# Side-chain swaps in a minibinder against a DUF2325 protein

The target is a bacterial DUF2325 domain-containing protein.

Target sequence: MSVVIIGGNDRMSTRYKEICKSFDVKAKVFIKYATDLDKKIGSPDFAVVFTDTVSHKMLNSLNARAEKLNFPVELCHSSSVSALKKVLCKYCGGNCEKCRLAQ

Starting minibinder sequence: SGEERQRIKDQIDETQGLIIFAFIQMRQVRKAFRKDVERLRKSKDGGGAAAEYREKRAAFRMKMRRLRESLAYLQQKLRDLKAMLQ

Predicted starting complex, target first:
């Protein structure tokens, strides 16, 4: 399972990847806009948008890719570790051991 | 201060963009579900199609609920930001 994370705290990129790895999710993290972001997003199983730190340019790139490939996008209004874990729990069915420990 | 007002205006613009993005995601979720329903109506595996329909409908309802909750949050944030400029 793979995720693309758009936005978030720029000092948290490695930690986001570590958290996702603990849920058996491979992560690509884009804190800021990058050239050809729509191509770099690839074909993830889902995306997470941290709404407090995302730009219009990043949203446009994500929307274009998500529309073409129909993967779901989760809007997350906090960039904290706890908030990311709650989103990941939605994709593990809410009953996995890691989801229970995160609560 | 002028910097504080500009920061609030930038946040308004970003929040408006997110509201539009949320509406676009809702349309995409509806479109995907309609395609699934059409495909399942044409399926020759009636028992498997009925089970898959229930699964797809449950997933659709959950996705829409989450988007509506996000939209409500963003709309409230927009109202609060606009109030700070008045």
């Amino acid at each position: 399972m793979s995720v693309v994370i758009i936005g978030g705290n720029d000092r948290m990129s490695t930690r986001y990847k570590e958290i996702c790895k603990s849920f058996d999710v491979k992560a690509k993290v884009f804190i800021k806009y990058a050239t050809d972001l729509d191509k770099k997003i690839g074909s993830p199983d889902f995306a997470v948008v941290f709404t407090d730190t995302v730009s219009h340019k990043m949203l446009n790139s994500l929307n274009a890719r998500a529309e073409k490939l129909n993967f779901p996008v989760e809007l997350c209004h906090s960039s904290s570790v706890s908030a990311l874990k709650k989103v990941l729990c939605k994709y593990c069915g809410g009953n996995c051991e890691k989801c229970r420990l995160a609560q | 201060s002028g910097e504080e007002r500009q920061r609030i205006k930038d946040q308004i613009d970003e929040t408006q963009g997110l509201i539009i993005f949320a509406f676009i995601q809702m349309r995409q979720v509806r479109k995907a579900f309609r395609k699934d329903v059409e495909r399942l109506r044409k399926s020759k595996d009636g028992g498997g199609a009925a089970a898959e329909y229930r699964e797809k409908r449950a997933a659709f309802r959950m996705k829409m609920r989450r988007l509506r909750e996000s939209l409500a949050y963003l709309q409230q944030k927009l109202r609060d930001l606009k109030a700070m400029l008045q």

All the structures and binding effects described here are predicted by computer, and none has been measured.

Round 1. The binder with S70T is predicted to underperform the starting design, our first incumbent. Position 70 lies in the binder's second helix, where threonine keeps serine's hydroxyl but adds a methyl group close to the backbone. Neither binder settles into a reliable pose on the target, so contacts cannot explain the loss. Threonine's branched shape may be awkward here, but that is only an inference from its chemistry. S70 stays.

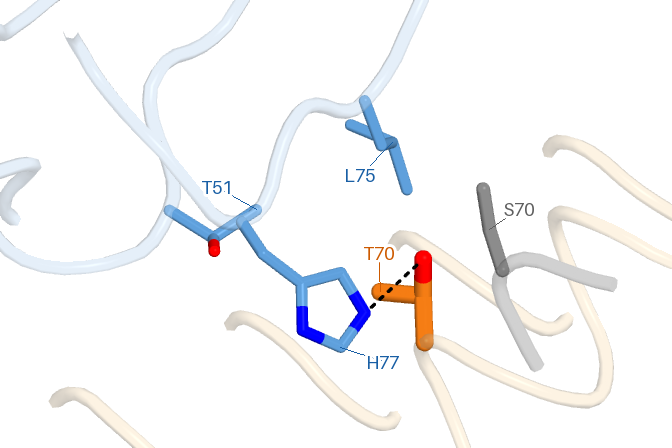
The S70T swap is shown with target T51, L75 and H77, with the old side chain in gray, the new one in orange and the target's residues in blue. Throughout, dashed lines are the polar contacts of just the one model drawn; a bond that most other predictions lack is treated as absent in the text.

Round 2. Put simply, D13V and Q28E together are predicted to make this binder stick to the target less tightly. Both swaps sit in helix 1: one trades a negative charge for a small hydrophobic group, and the other turns a neutral amide into a negative charge. The binder's placement is uncertain both before and after, so there are no dependable contacts to compare. Because the swaps arrive together, we cannot blame either one alone, and neither is kept.

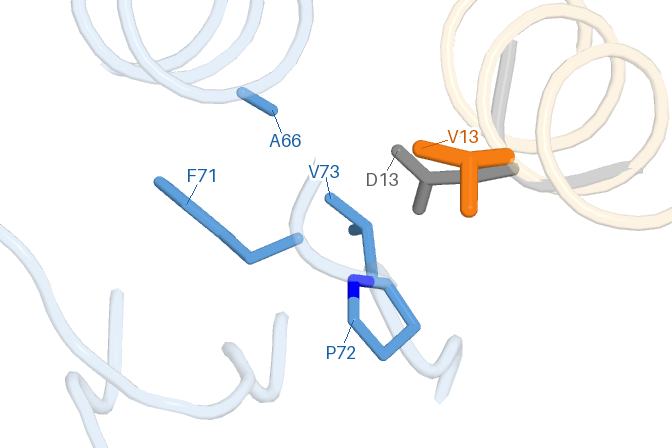
The D13V swap is shown with target A66, F71, P72 and V73, with the old binder laid onto the new pose.

Round 3. Let's talk about S70V. It hurts predicted binding to the target. Valine has nearly the shape of threonine but no hydroxyl, so this helix 2 side chain becomes purely hydrophobic. Once again there is no trustworthy pose to inspect. A polar and a nonpolar branched residue both fall short of serine, which suggests that bulk or branching matters more than polarity. The starting design remains the incumbent.

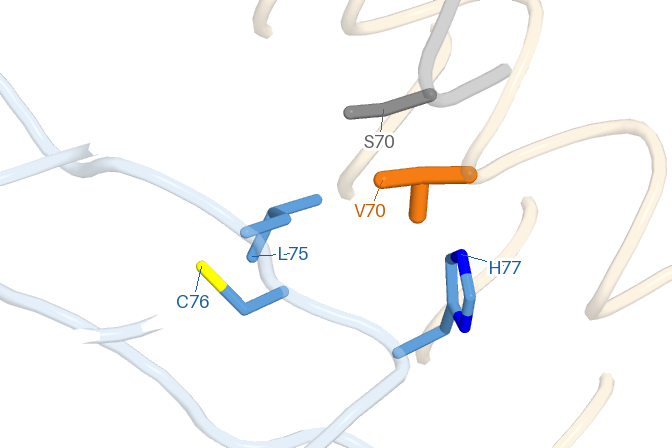
The S70V swap is shown with target L75, C76 and H77.

Round 4. The binder with S70Y is expected to bind more weakly than the incumbent. Tyrosine offers a hydroxyl, as serine does, but carries it at the far end of a large aromatic ring. Neither version can be placed on the target with any certainty, so a clash is only a guess. Still, simply having a hydroxyl somewhere on the side chain is apparently not enough, and the swap is dropped.

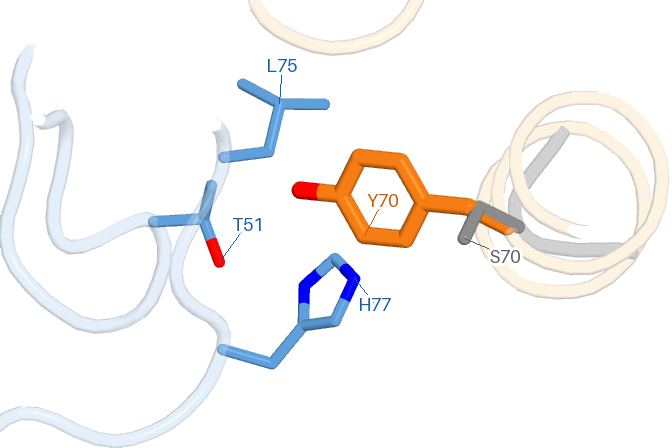
The S70Y swap is shown with target T51, L75 and H77, with the old binder laid onto the new pose.

Round 5. Put simply, I24Q makes this binder stick more tightly in the prediction. With isoleucine at this helix 1 position, the binder has no well-defined place on the target. With glutamine it has one, and Q24 rests against target N63. An amide is plausibly a better neighbor for asparagine than a hydrocarbon, which can screen a polar group from water without offering anything in return. No hydrogen bond between the two appears in this model, however. I24Q is carried forward.

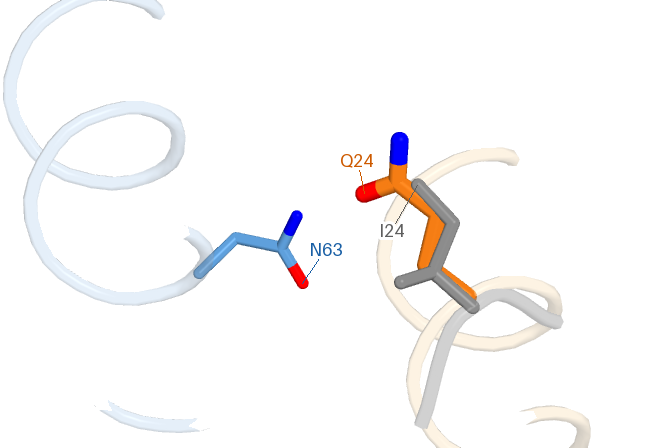
The I24Q swap is shown with target N63.

Round 6. Let's talk about R66S. It helps predicted binding. In the incumbent, R66 on helix 2 forms a salt bridge with target E74, but it also brings its positive charge close to target K90. Serine gives up the salt bridge and hydrogen bonds to both residues. The likely lesson is to look at a charge's whole neighborhood: where the target presents an acid and a base side by side, a neutral hydroxyl can engage both and repel neither. R66S joins I24Q in the incumbent.

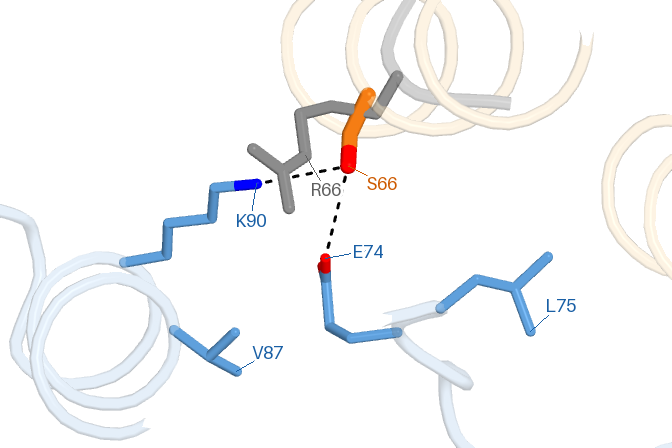
The R66S swap is shown with target E74, L75, V87 and K90.

Round 7. The binder with Q28V is predicted to underperform the incumbent. Q28, on helix 1, hydrogen bonds to target N63 and leans on E67. Valine cannot make that bond, and instead lies against target A66, E67 and N70. Elsewhere, binder Q24 picks up a hydrogen bond to target N63 and binder M62 meets target K90, while binder L18 loses touch with target V54. With gains and losses so mixed, the contacts do not clearly explain the result. Q28 stays in the incumbent.

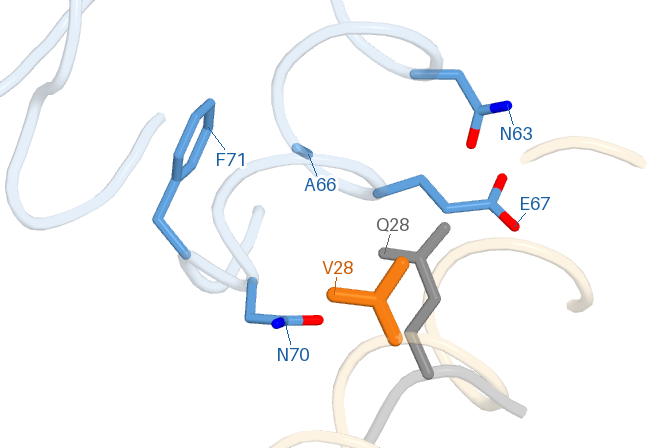
The Q28V swap is shown with target N63, A66, E67, N70 and F71.

Round 8. Put simply, F21Q is predicted to make this binder stick far less tightly. F21 projects from helix 1 into a mostly hydrophobic patch formed by target L59, L62, N63, V73 and L75. Glutamine finds no lasting contact with the target, and the whole binder adopts a different pose. This suggests that the phenyl ring is an anchor, burying nonpolar surface in a way that a flexible, polar side chain cannot. F21 is retained.

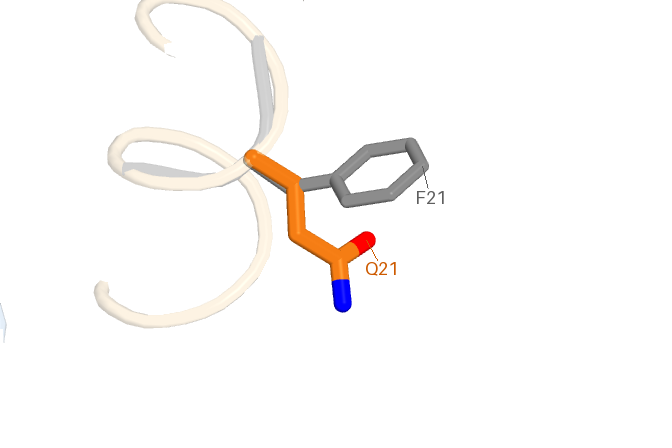
The F21Q swap is shown with the old binder laid onto the new pose and no target residue near enough to draw.

Round 9. Let's talk about F21Y. It badly hurts predicted binding. Tyrosine preserves the ring that sits among target L59, L62, N63, V73 and L75 and adds only a hydroxyl, yet the binder no longer docks in a reliable way. The patch may have no room for the extra atom, or no partner to compensate a hydroxyl taken out of water. A swap that looks conservative on paper can be drastic in a closely packed site. The incumbent is unchanged.

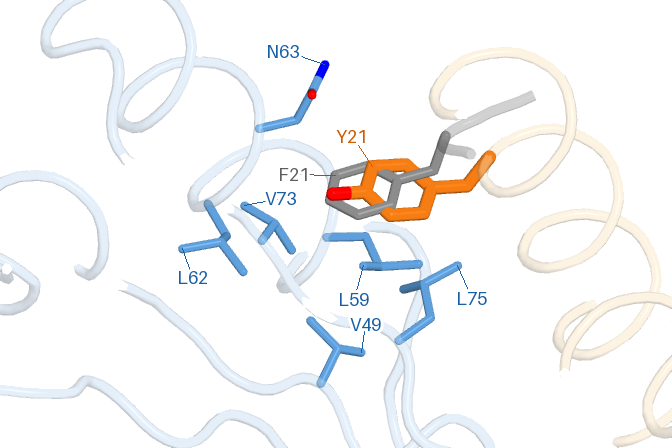
The F21Y swap is shown with target V49, L59, L62, N63, V73 and L75.

Round 10. The binder with F21W and K77I falls far below the incumbent in predicted binding. Tryptophan puts a larger ring system where F21 meets the hydrophobic patch, and isoleucine removes the helix 2 charge that forms a salt bridge with target D52. The resulting pose is too uncertain to read. An oversized ring would fit the pattern of rounds 8 and 9, but the missing salt bridge could also contribute, and this round cannot separate the two. Both swaps are dropped.

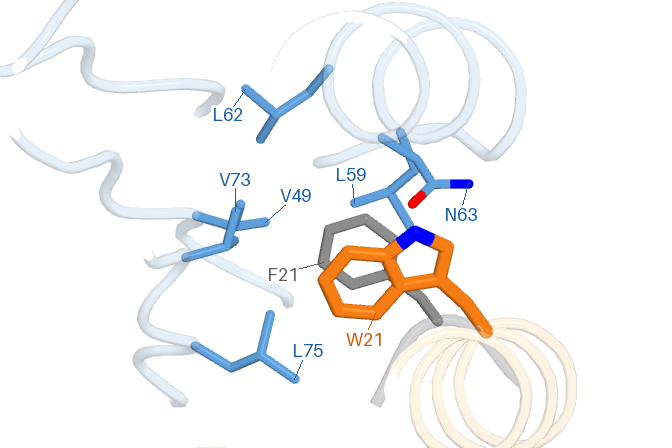
The F21W swap is shown with target V49, L59, L62, N63, V73 and L75.

Round 11. Put simply, S70H is expected to loosen this binder's hold a great deal. The incumbent now lets us see what S70 does: it tucks against target L75 and hydrogen bonds to target H77. With histidine there, the binder has no dependable placement. Threonine, valine, tyrosine and histidine differ widely in chemistry, but all are larger than serine and all do worse. The simplest inference is that helix 2 runs too close to the target here to admit more bulk. S70 stays.

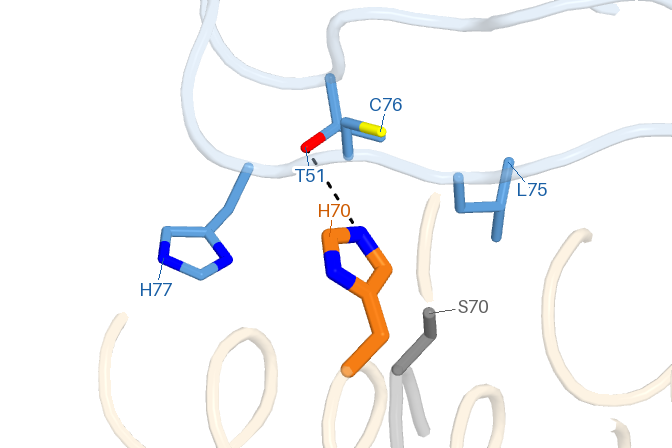
The S70H swap is shown with target T51, L75, C76 and H77.

Round 12. Let's talk about E14H. It greatly helps predicted binding. E14, on helix 1, only grazes target V54 and H56, whereas histidine hydrogen bonds to the backbone of target T51 and V54. Both lie in a loop, where backbone groups are often free to accept a partner, and a fairly rigid imidazole ring may be well placed to reach them. Some contacts disappear: the hydrogen bonds from binder D13 to target H56 and from binder S70 to target H77, and the packing of binder L18 against target V54. The new backbone bonds appear to be worth more. E14H is carried forward.

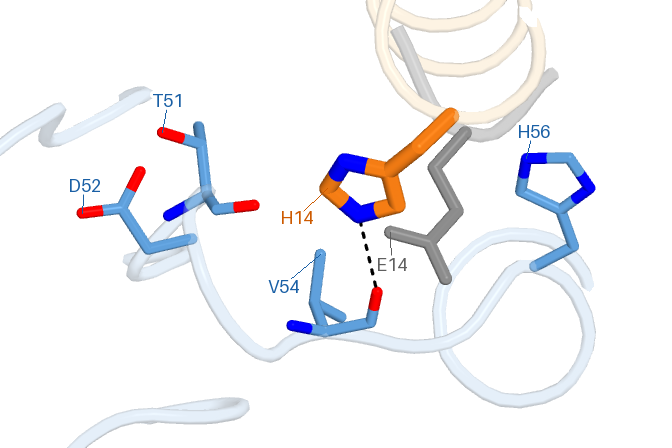
The E14H swap is shown with target T51, D52, V54 and H56.

Round 13. The binder with L18N is predicted to underperform the incumbent by a wide margin. L18, one helical turn from F21, fits against target T51 and L59. Asparagine still touches T51 and adds a hydrogen bond to its backbone, but it loses L59. Binder S70 also regains its bond to target H77. These extra hydrogen bonds do not rescue the design, probably because leucine's cover over the edge of the hydrophobic patch matters more. L18 is retained.

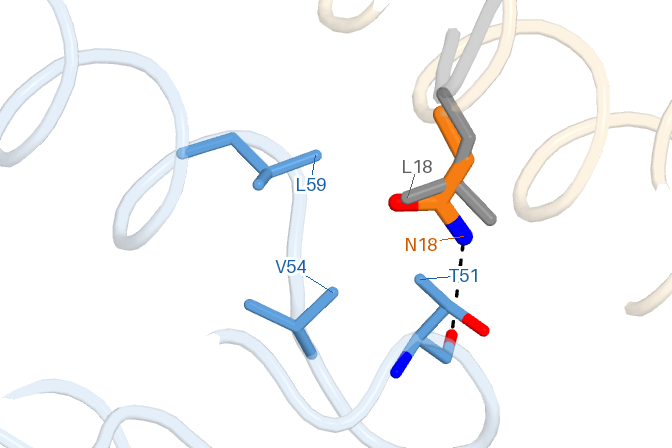
The L18N swap is shown with target T51, V54 and L59.

Round 14. Put simply, Q28V and A32K together are predicted to make this binder stick more tightly. On helix 1, Q28 gives up hydrogen bonds to target N63 and the backbone of E67, and V28 settles against target A66, E67 and N70. K32 touches target N70, as alanine does in the incumbent. Binder K31 now bonds to the E67 backbone and binder M62 meets target K90, while binder K77 loses its salt bridge with target D52. Since Q28V alone does worse in round 7, it is tempting to credit A32K. But the background now includes H14, and A32K is never tested alone, so the gain belongs to the pair in this setting. Both swaps are carried forward.

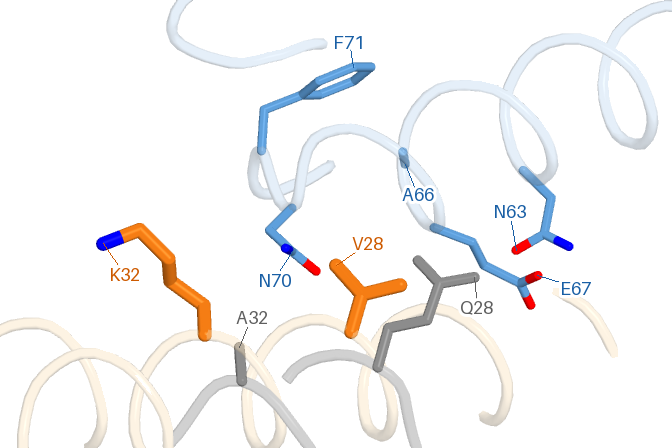
The Q28V and A32K swaps are shown with target N63, A66, E67, N70 and F71.

Round 15. Let's talk about V28I. It hurts predicted binding. Isoleucine is one carbon larger than valine, yet it touches less of the target, keeping E67 and losing A66 and N70. The bond from binder K31 to the target E67 backbone and the contact between binder M62 and target K90 also vanish, although binder K77 recovers its salt bridge with target D52. The longer side chain may keep this end of helix 1 from seating in the same way. V28 stays.

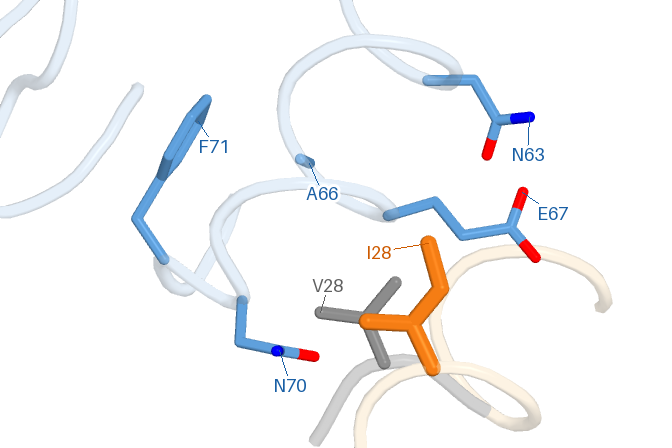
The V28I swap is shown with target N63, A66, E67, N70 and F71.

Round 16. The binder with Y73H roughly matches the incumbent in predicted binding. Y73, on helix 2, lies against target H77, and histidine does the same. Both side chains offer a flat ring, so the contact seems to depend little on tyrosine's hydroxyl or its greater size. With no clear gain from the swap, the incumbent keeps Y73.

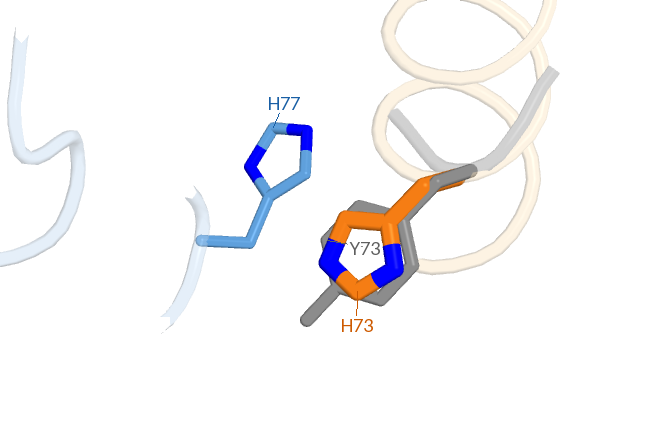
The Y73H swap is shown with target H77.

The best design overall is the incumbent from round 14, which carries E14H, I24Q, Q28V, A32K and R66S. It is predicted to bind far better than the starting design, and its interface is modelled with confidence.

Final sequence: SGEERQRIKDQIDHTQGLIIFAFQQMRVVRKKFRKDVERLRKSKDGGGAAAEYREKRAAFRMKMRSLRESLAYLQQKLRDLKAMLQ

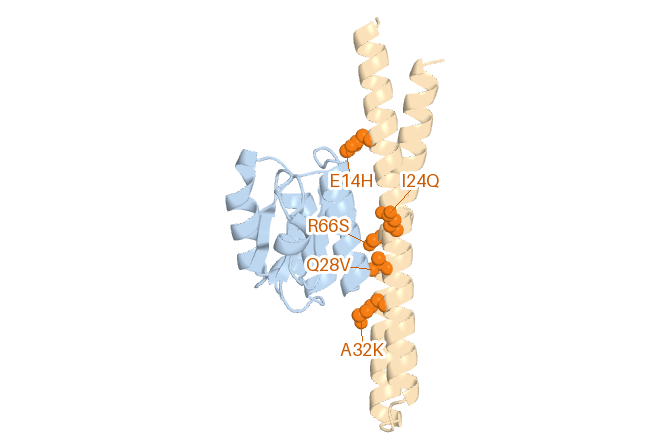
The whole final complex is shown with the target in pale blue, the binder in pale orange and the side chains that differ from the start as orange spheres.

The predictions favor a binder that centers helix 1 on the target's hydrophobic patch. In the final model, binder F21 contacts target V49, L59, L62, N63, V73 and L75, while binder L18 covers neighboring T51 and L59. Phenylalanine and leucine are the preferred residues at these positions. Around that core, polar side chains meet polar partners: binder H14 bonds to the target backbone at T51, binder Q24 rests on target N63, and binder Q25 hydrogen bonds to the same asparagine. Farther along, a compact valine at 28 is favored in company with lysine at 32, facing target A66, E67 and N70.

On helix 2, the predictions favor serine at 66, where it engages both target E74 and K90, and serine at 70, beside target L75. Either tyrosine or histidine serves at 73 against target H77. Binder M62, K63 and L74 also touch the target, but no swap tests them. The choices to avoid, by these predictions, are a polar group or probably a larger ring at 21, asparagine in place of leucine at 18, isoleucine at 24 or 28, a positive charge at 66 next to target K90, and added bulk at 70.